# Designing a minibinder for a bacterial ACT domain-containing protein

The target is an ACT domain-containing protein from bacteria.

Target sequence: MAKQLNIFIENRPGRLKSITGILSEAGLNIHAFTIQDRGDFGLIKLIVDKPKEAYLALADRGFACALKDIVAISIDDRPGNLLKLTTLLYDHQINVIDAYGFVIEPSKRGICCLEVENLKNHPNIDQLIQQEGFTILEDEKLYEI

Starting minibinder, 63 residues: MSELEKLAQKVVDIAKIIYGNGDESEENYKELYKRLRELMDAYVESGEDYEDDIFEILEKVKR

Predicted complex (target, then binder):
């Protein structure tokens, strides 16, 4: 399983600047992020190169953060592969809370990061995905991009 | 009131001081972060999916 860093924030200017500054001072790279604004509060979701170190750096500064298990999948960047993945998830009743992707080799390979609802209830999800010909990315390989 | 609801109420209480009353001191923001951290930690320890639940419980106690 890969780790996503979740940060709960208040909606005040400069929060993202503070977070990225702390990570930069710690020598940590952000590979991907998304922000969910929920009114008075929001949630920042980060993929970083050293998630434990990022967690500690932010927690030591008083941020409300946690590491969450996610499924990171290497997908050939061609038509139909995303439909194949989404069909697999539907057929096994796997609900995705959030998803984001990025290209690492244009026209060849991309990465899809899935936040799965009640992931602990899907202990075979890696095997199911691999049986369809997808590659699961572990912490070490996801963070080398 | 559940333990999670009590923690959520503390977050709402300090948020009302900051955003409702306009008392934006750094001490009040530090209190807000402390209470958010406590709520998040309690959800994580519960083993529940916490993202939507945190926001829902904050709305429940806000009224």
């Amino acid at each position: 399983m890969a780790k996503q860093l979740n940060i709960f924030i208040e909606n005040r200017p400069g929060r993202l600047k503070s977070i990225t500054g702390i990570l930069s001072e710690a020598g940590l790279n952000i590979h991907a992020f998304t922000i969910q604004d929920r009114g008075d509060f929001g949630l920042i979701k980060l993929i970083v190169d050293k998630p434990k170190e990022a967690y500690l750096a932010l927690a030591d500064r008083g941020f409300a953060c946690a590491l969450k298990d996610i499924v990171a999948i290497s997908i050939d960047d061609r038509p139909g592969n995303l439909l194949k993945l989404t069909t697999l998830l539907y057929d096994h009743q796997i609900n995705v809370i959030d998803a984001y992707g990025f290209v690492i080799e244009p026209s060849k390979r991309g990465i899809c990061c899935l936040e799965v609802e009640n992931l602990k209830n899907h202990p075979n999800i890696d095997q199911l995905i691999q049986q369809e010909g997808f590659t699961i990315l572990e912490d070490e390989k996801l963070y080398e991009i | 009131m559940s333990e999670l609801e009590k923690l959520a109420q503390k977050v709402v209480d300090i948020a009302k001081i900051i955003y409702g009353n306009g008392d934006e001191s750094e001490e009040n923001y530090k209190e807000l972060y402390k209470r958010l951290r406590e709520l998040m930690d309690a959800y994580v320890e519960s083993g529940e999916d916490y993202e939507d639940d945190i926001f829902e419980i904050l709305e429940k106690v806000k009224r």

Every structure and outcome here is a prediction, with no laboratory measurement of affinity behind it.

## A charged loop and the target's aromatic patch

The first design makes the swap D49E in a binder loop, and it underperforms the starting sequence in silico. D49 forms a salt bridge with target K68 and a hydrogen bond to the backbone of target N118, while lying near the like charge of target E117. With glutamate, no reliable bound arrangement emerges. The charge is unchanged, so the extra methylene probably puts the carboxylate out of register with its partners. The starting design remains the parent sequence, the one on which the next swaps are made.

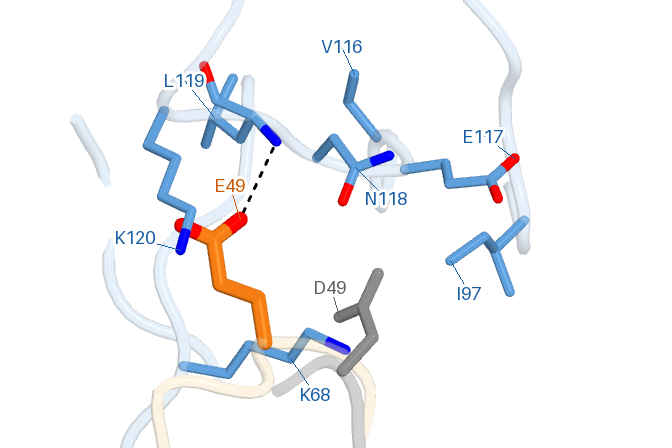
D49E near target K68, E117 and N118, with the old side chain in gray, the new one in orange and target residues in blue. In every panel, a dashed line is a polar contact in that particular model; the text follows the consensus of the predictions, so the two can differ.

Next, L32F and L36I enter helix 2 together, and the pair outperforms the parent sequence in silico. Binder position 32 goes from touching target E10 and F41 to lying against target F8 and F41, while position 36 moves from F41 to F8 and A64. The binder's Y19 gains a hydrogen bond to E10 and contact with F41, and its Y33 reaches F8. In exchange, contacts with target R12 and R15 are lost, along with a hydrogen bond to the backbone of A59. Better nonpolar coverage of the two target rings may explain the gain, but neither swap can be credited alone. Both are carried forward.

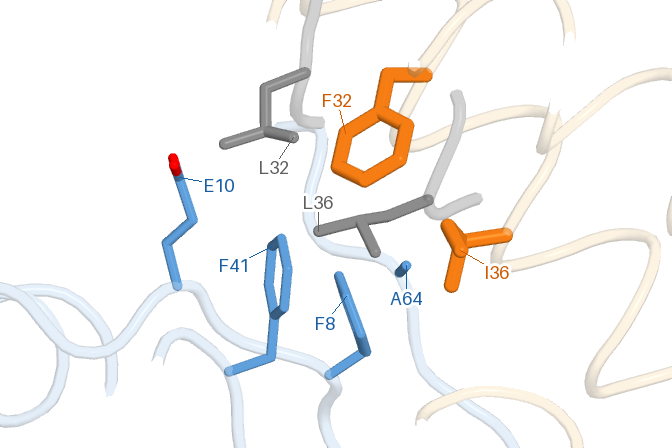
L32F and L36I beside target F8, E10, F41 and A64.

Y19L, in helix 1, underperforms by a wide margin in silico. The binder's tyrosine does two jobs, offering its hydroxyl to target E10 and its ring to target F41. Leucine is shorter and cannot form that hydrogen bond, which may be why the complex is no longer predicted with confidence. Y19 stays.

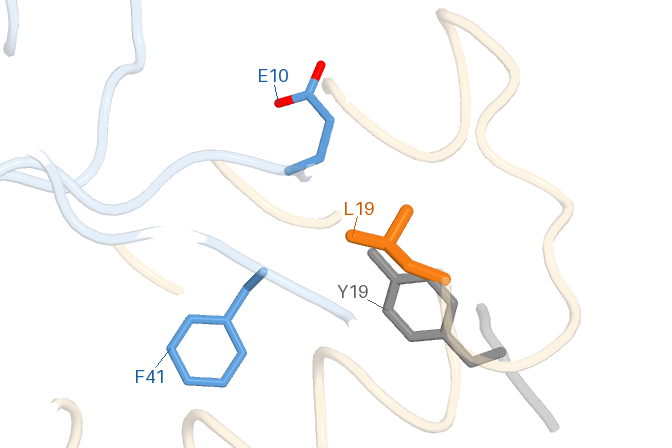
Y19L with target E10 and F41.

## Helix 2 along the target's strands

With M40Q, the design falls far below the parent sequence in silico. The binder's methionine lies across target N6, A64, C65 and A66, whereas the glutamine variant has no dependable placement. The two side chains are similar in length, so the likely problem is a polar amide on a largely nonpolar surface. M40 is retained.

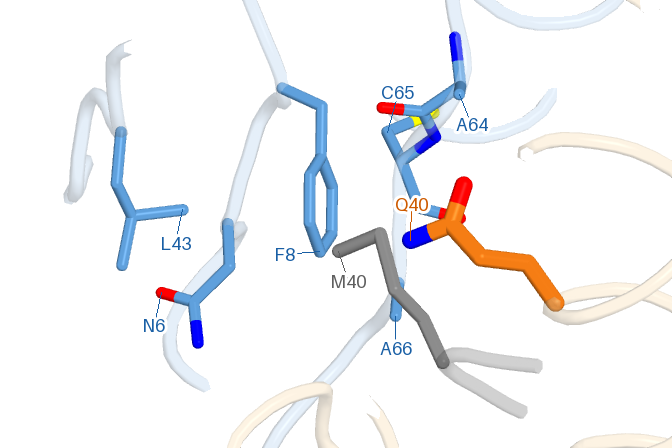
M40Q among target N6, F8, A64, C65 and A66.

The neighboring swap, D41N, outperforms the parent sequence in silico. The binder's aspartate only grazes target Y55, C65 and A66. Asparagine forms hydrogen bonds with Y55 and the backbone of C65 and rests against A66, while binder M40 adds contact with target F8. An amide can donate hydrogen bonds as well as accept them, and it is easier to bury than a carboxylate, which plausibly suits this spot. N41 joins the parent sequence.

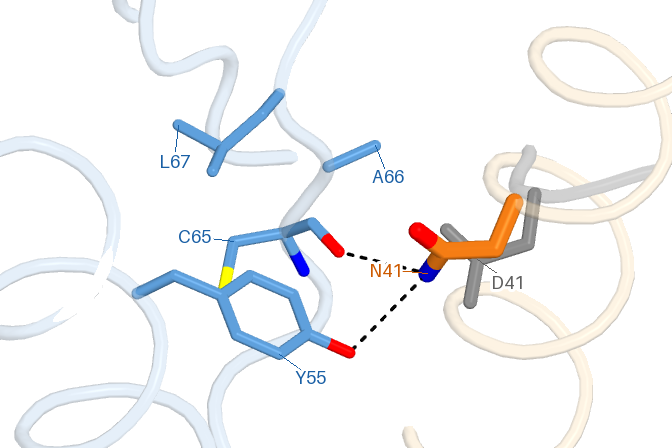
D41N beside target Y55, C65 and A66.

Combining M40Q with D49N gives a design that underperforms heavily in silico. In the parent sequence, M40 covers the target patch from N6 and F8 to A66, and D49 touches target I97 besides engaging K68 and N118. The variant cannot be placed with any certainty. Asparagine would give up the salt bridge, but M40Q was already very costly alone, so the effect of D49N cannot be separated out. Neither swap is kept.

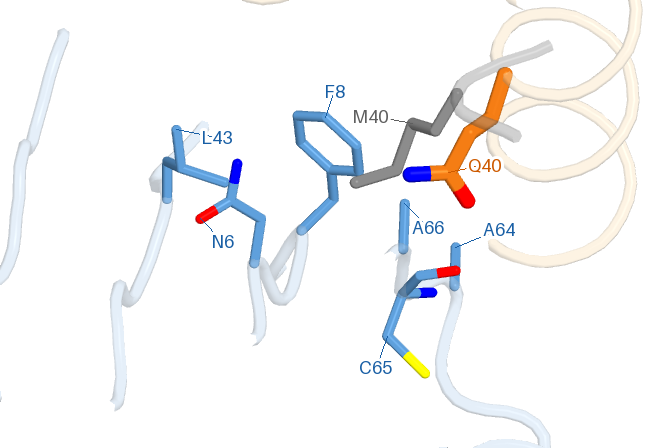
M40Q, one of this design's two swaps, with target N6, F8, A64, C65 and A66.

V44F, further along helix 2, underperforms in silico. The binder's valine just brushes target A66 and L67, while phenylalanine lies against both and also reaches N6 and K68. Meanwhile, binder Y50 loses its hydrogen bond to target N6. The large ring may crowd its neighbors, and its extra contacts bring no net benefit. Valine remains.

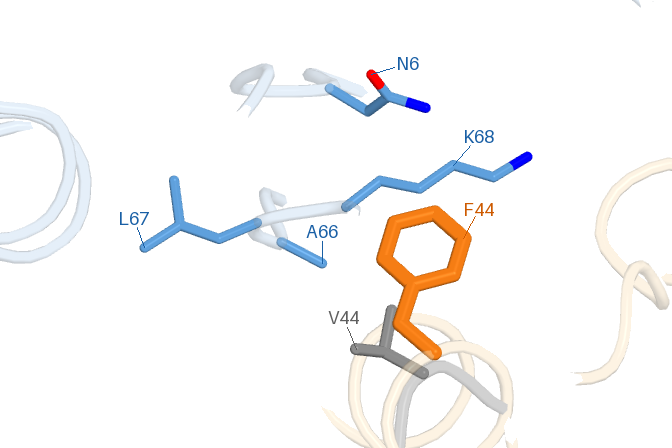
V44F against target N6, A66, L67 and K68.

The design carrying Y43K performs about level with the parent sequence in silico. Neither tyrosine nor lysine at this helix 2 position makes lasting contact with the target, which fits the neutral result. The hydrogen bond from binder D49 to target N118 disappears without an evident penalty. The swap is not adopted.

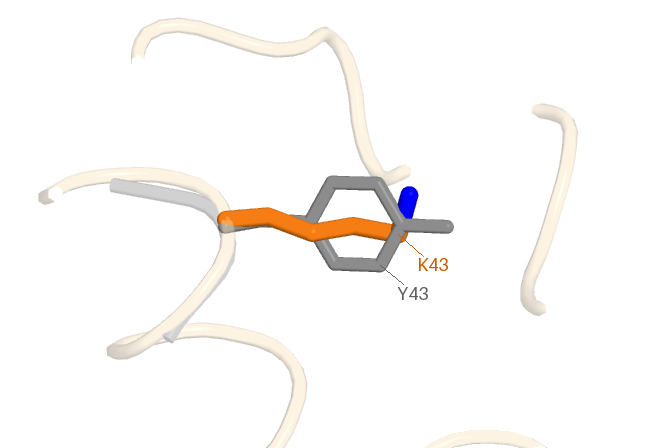
Y43K, with no target residue close enough to be drawn.

## Helix 3 and the binder's loops

Y50F, at the start of helix 3, outperforms the parent sequence in silico. The binder's tyrosine touches target N6 and L43 and forms a hydrogen bond with N6. Phenylalanine gives up that bond, keeps contact with both residues and adds target K68. The ring seems to be what matters, and without the hydroxyl it may settle more easily against the nonpolar stem of the lysine. F50 is carried forward.

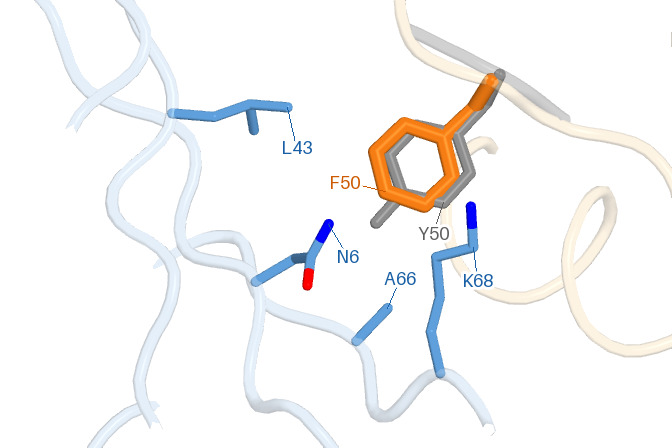
Y50F with target N6, L43 and K68.

A design pairing S2T with D49E underperforms severely in silico. Binder S2, near the N-terminus, has no regular partner on the target, while D49 engages target K68, I97 and N118. No trustworthy complex is predicted for the variant. D49E is the likelier cause, given its earlier result, although this design does not isolate it. Both swaps are dropped.

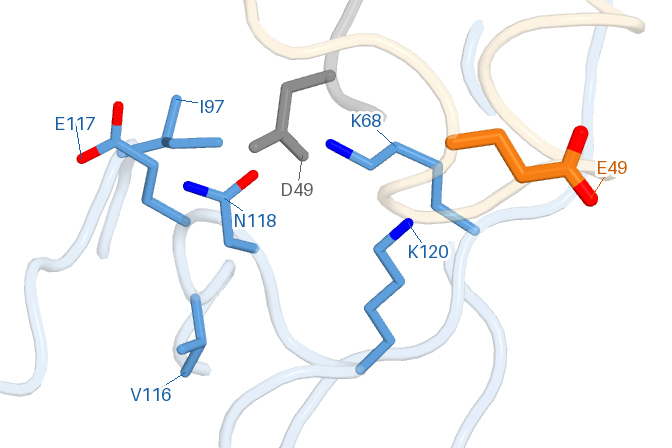
D49E near target K68, I97 and N118, with the variant laid onto the earlier design's pose.

At the far end of helix 3, K62L leaves the design well behind the parent sequence in silico. The binder's lysine lies along target D40 and F41 and forms a salt bridge with D40, whereas leucine keeps no consistent hold on the target. Distant hydrogen bonds vanish too: binder R37 loses the backbone of target F63, and binder N41 loses target Y55 and C65. This suggests that the salt bridge helps position the whole binder. K62 stays.

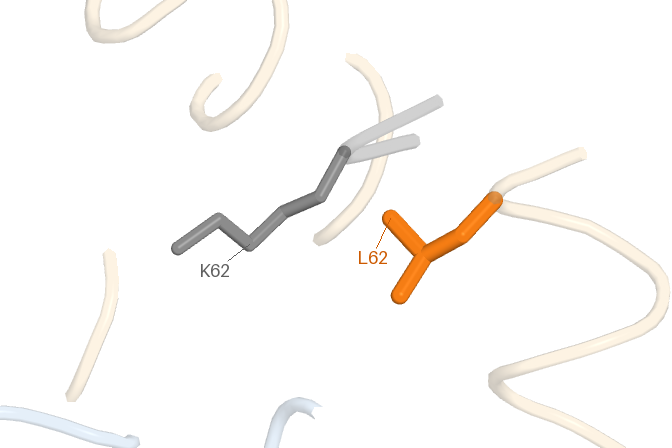
K62L, with the old binder laid onto the new pose and no target residue close enough to be drawn.

G47E, in the loop between helices 2 and 3, also underperforms greatly in silico. The binder's glycine only skims target K120, and although glutamate might seem a natural partner for that lysine, the variant's position on the target becomes uncertain. So faint a contact does not explain the loss. The loop may need a backbone shape that glycine adopts most easily, and G47 is kept.

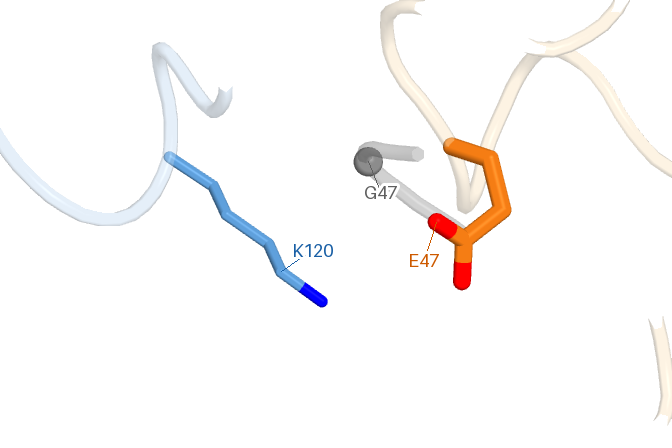
G47E near target K120, with the variant laid onto the earlier design's pose.

D49E returns, alone on the current parent sequence, and underperforms by a large margin in silico. Aspartate's links to target K68, I97 and N118 give way to an unresolved binding arrangement. This swap is therefore enough to cause a large loss without S2T, and it supports the idea that side-chain length matters here. D49 remains.

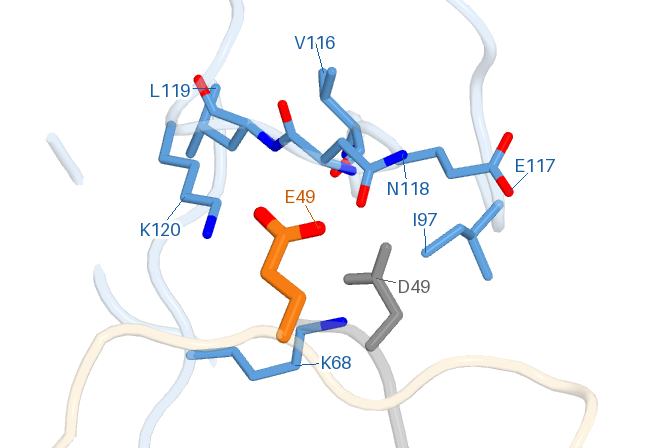
D49E beside target K68, I97, E117 and N118, with the variant laid onto the earlier design's pose.

S25T roughly matches the parent sequence in silico. Neither serine nor threonine in this binder loop has a persistent target contact, so the added methyl group presumably has little to affect. Serine is retained.

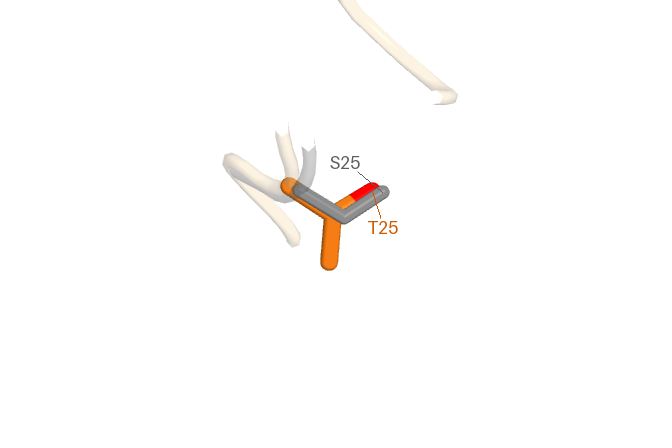
S25T, with no target residue near enough to be shown.

F55H, in the middle of helix 3, produces a design that underperforms markedly in silico. The binder's phenylalanine nestles among target F8, R38, F41, G42 and L43, and with histidine no convincing complex forms. Histidine is aromatic but smaller and more polar, so it probably fills this largely hydrophobic site poorly. F55 stays.

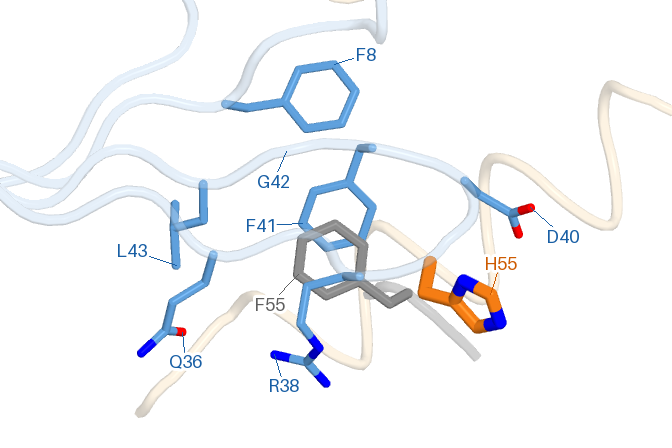
F55H among target F8, R38, F41, G42 and L43.

## Around the target's A64 to K68 strand

Made on the parent sequence that now carries F50, V44F again underperforms in silico. Valine's light touch on target A66, L67 and K68 becomes fuller contact that includes N6, and binder R37 reaches target Y55. However, binder D49 loses its bonds to K68 and N118, and binder F50 leaves N6. In both backgrounds the bulky ring disturbs position 50, which points to crowding as the cause. The swap is set aside.

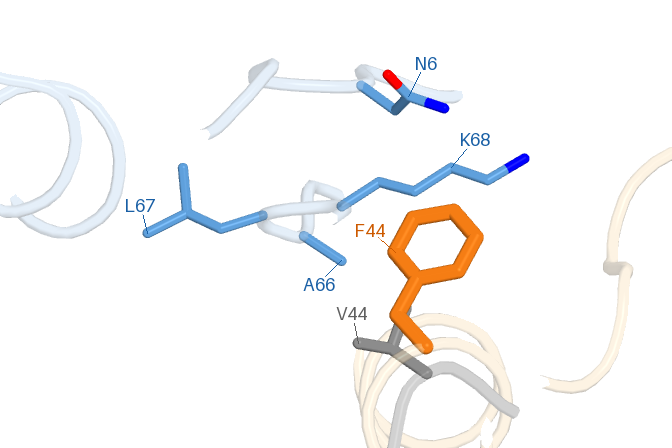
V44F on the later parent sequence, with target N6, A66, L67 and K68.

The helix 2 swap R37F underperforms the parent sequence in silico. The binder's arginine rests on target A59 and A64 and donates a hydrogen bond to the backbone of F63. Phenylalanine keeps both alanine contacts and adds target Y55 and C65, but cannot make that bond. Elsewhere, binder E51 gains a hydrogen bond to target N6, while binder Y33 loses A64 and F50 loses N6 and L43. The new ring may shift the binder enough to loosen its fit. R37 is kept.

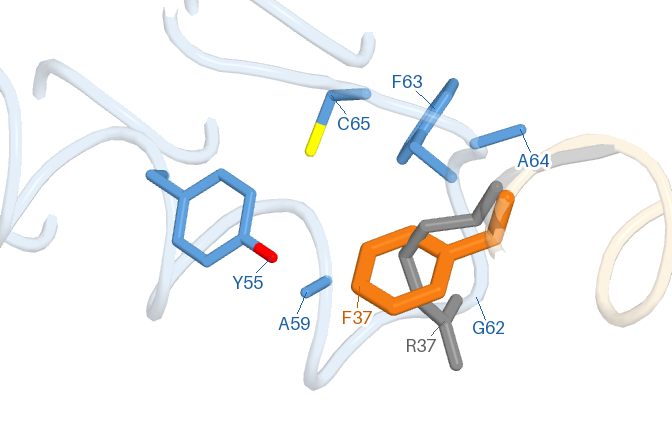
R37F near target Y55, A59, F63, A64 and C65.

With F50N, the design underperforms sharply in silico. The binder's ring spans target N6, L43 and K68, and the asparagine variant has no well-defined place on the target. Since tyrosine and phenylalanine both support a predicted complex, the small polar amide probably lacks the necessary nonpolar surface. F50 remains.

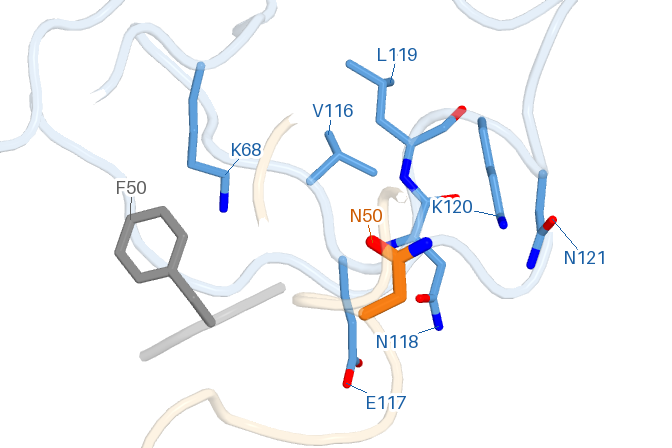
F50N near target K68, E117 and N118, with the variant laid onto the earlier design's pose.

## The whole interface

The best design carries L32F, L36I, D41N and Y50F. It far outperforms the starting sequence in silico, and its interface is predicted with confidence.

Final sequence: MSELEKLAQKVVDIAKIIYGNGDESEENYKEFYKRIRELMNAYVESGEDFEDDIFEILEKVKR

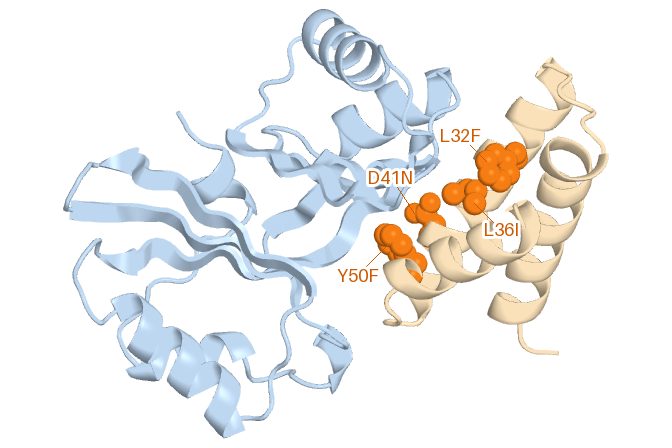
The final complex, with the target in pale blue, the binder in pale orange and the side chains that differ from the start as orange spheres.

The predictions favor a hydrophobic center covering target F8, F41, L43 and A64 to A66. The binder supplies it with F32 and I36, tested only as a pair, along with M40, F55 and L58. Phenylalanine is preferred at binder position 50, against target N6, L43 and K68.

Around that center, the predictions favor polar groups of particular length and type: binder Y19 for target E10, R37 for the F63 backbone, neutral N41 for Y55 and the C65 backbone, short acidic D49 for K68, and basic K62 for D40. Binder E48, E51 and D52 also form modelled salt bridges with target K120, K45 and R38, respectively, though no swap tests them. Binder positions 25 and 43 tolerate the swaps tried.

The computed results argue against polar replacements for binder M40, F50 or F55, leucine at 19 or 62, and glutamate at 47 or 49. They also discourage phenylalanine at 37 or 44, where the ring gains local contact but disturbs contacts elsewhere in the interface.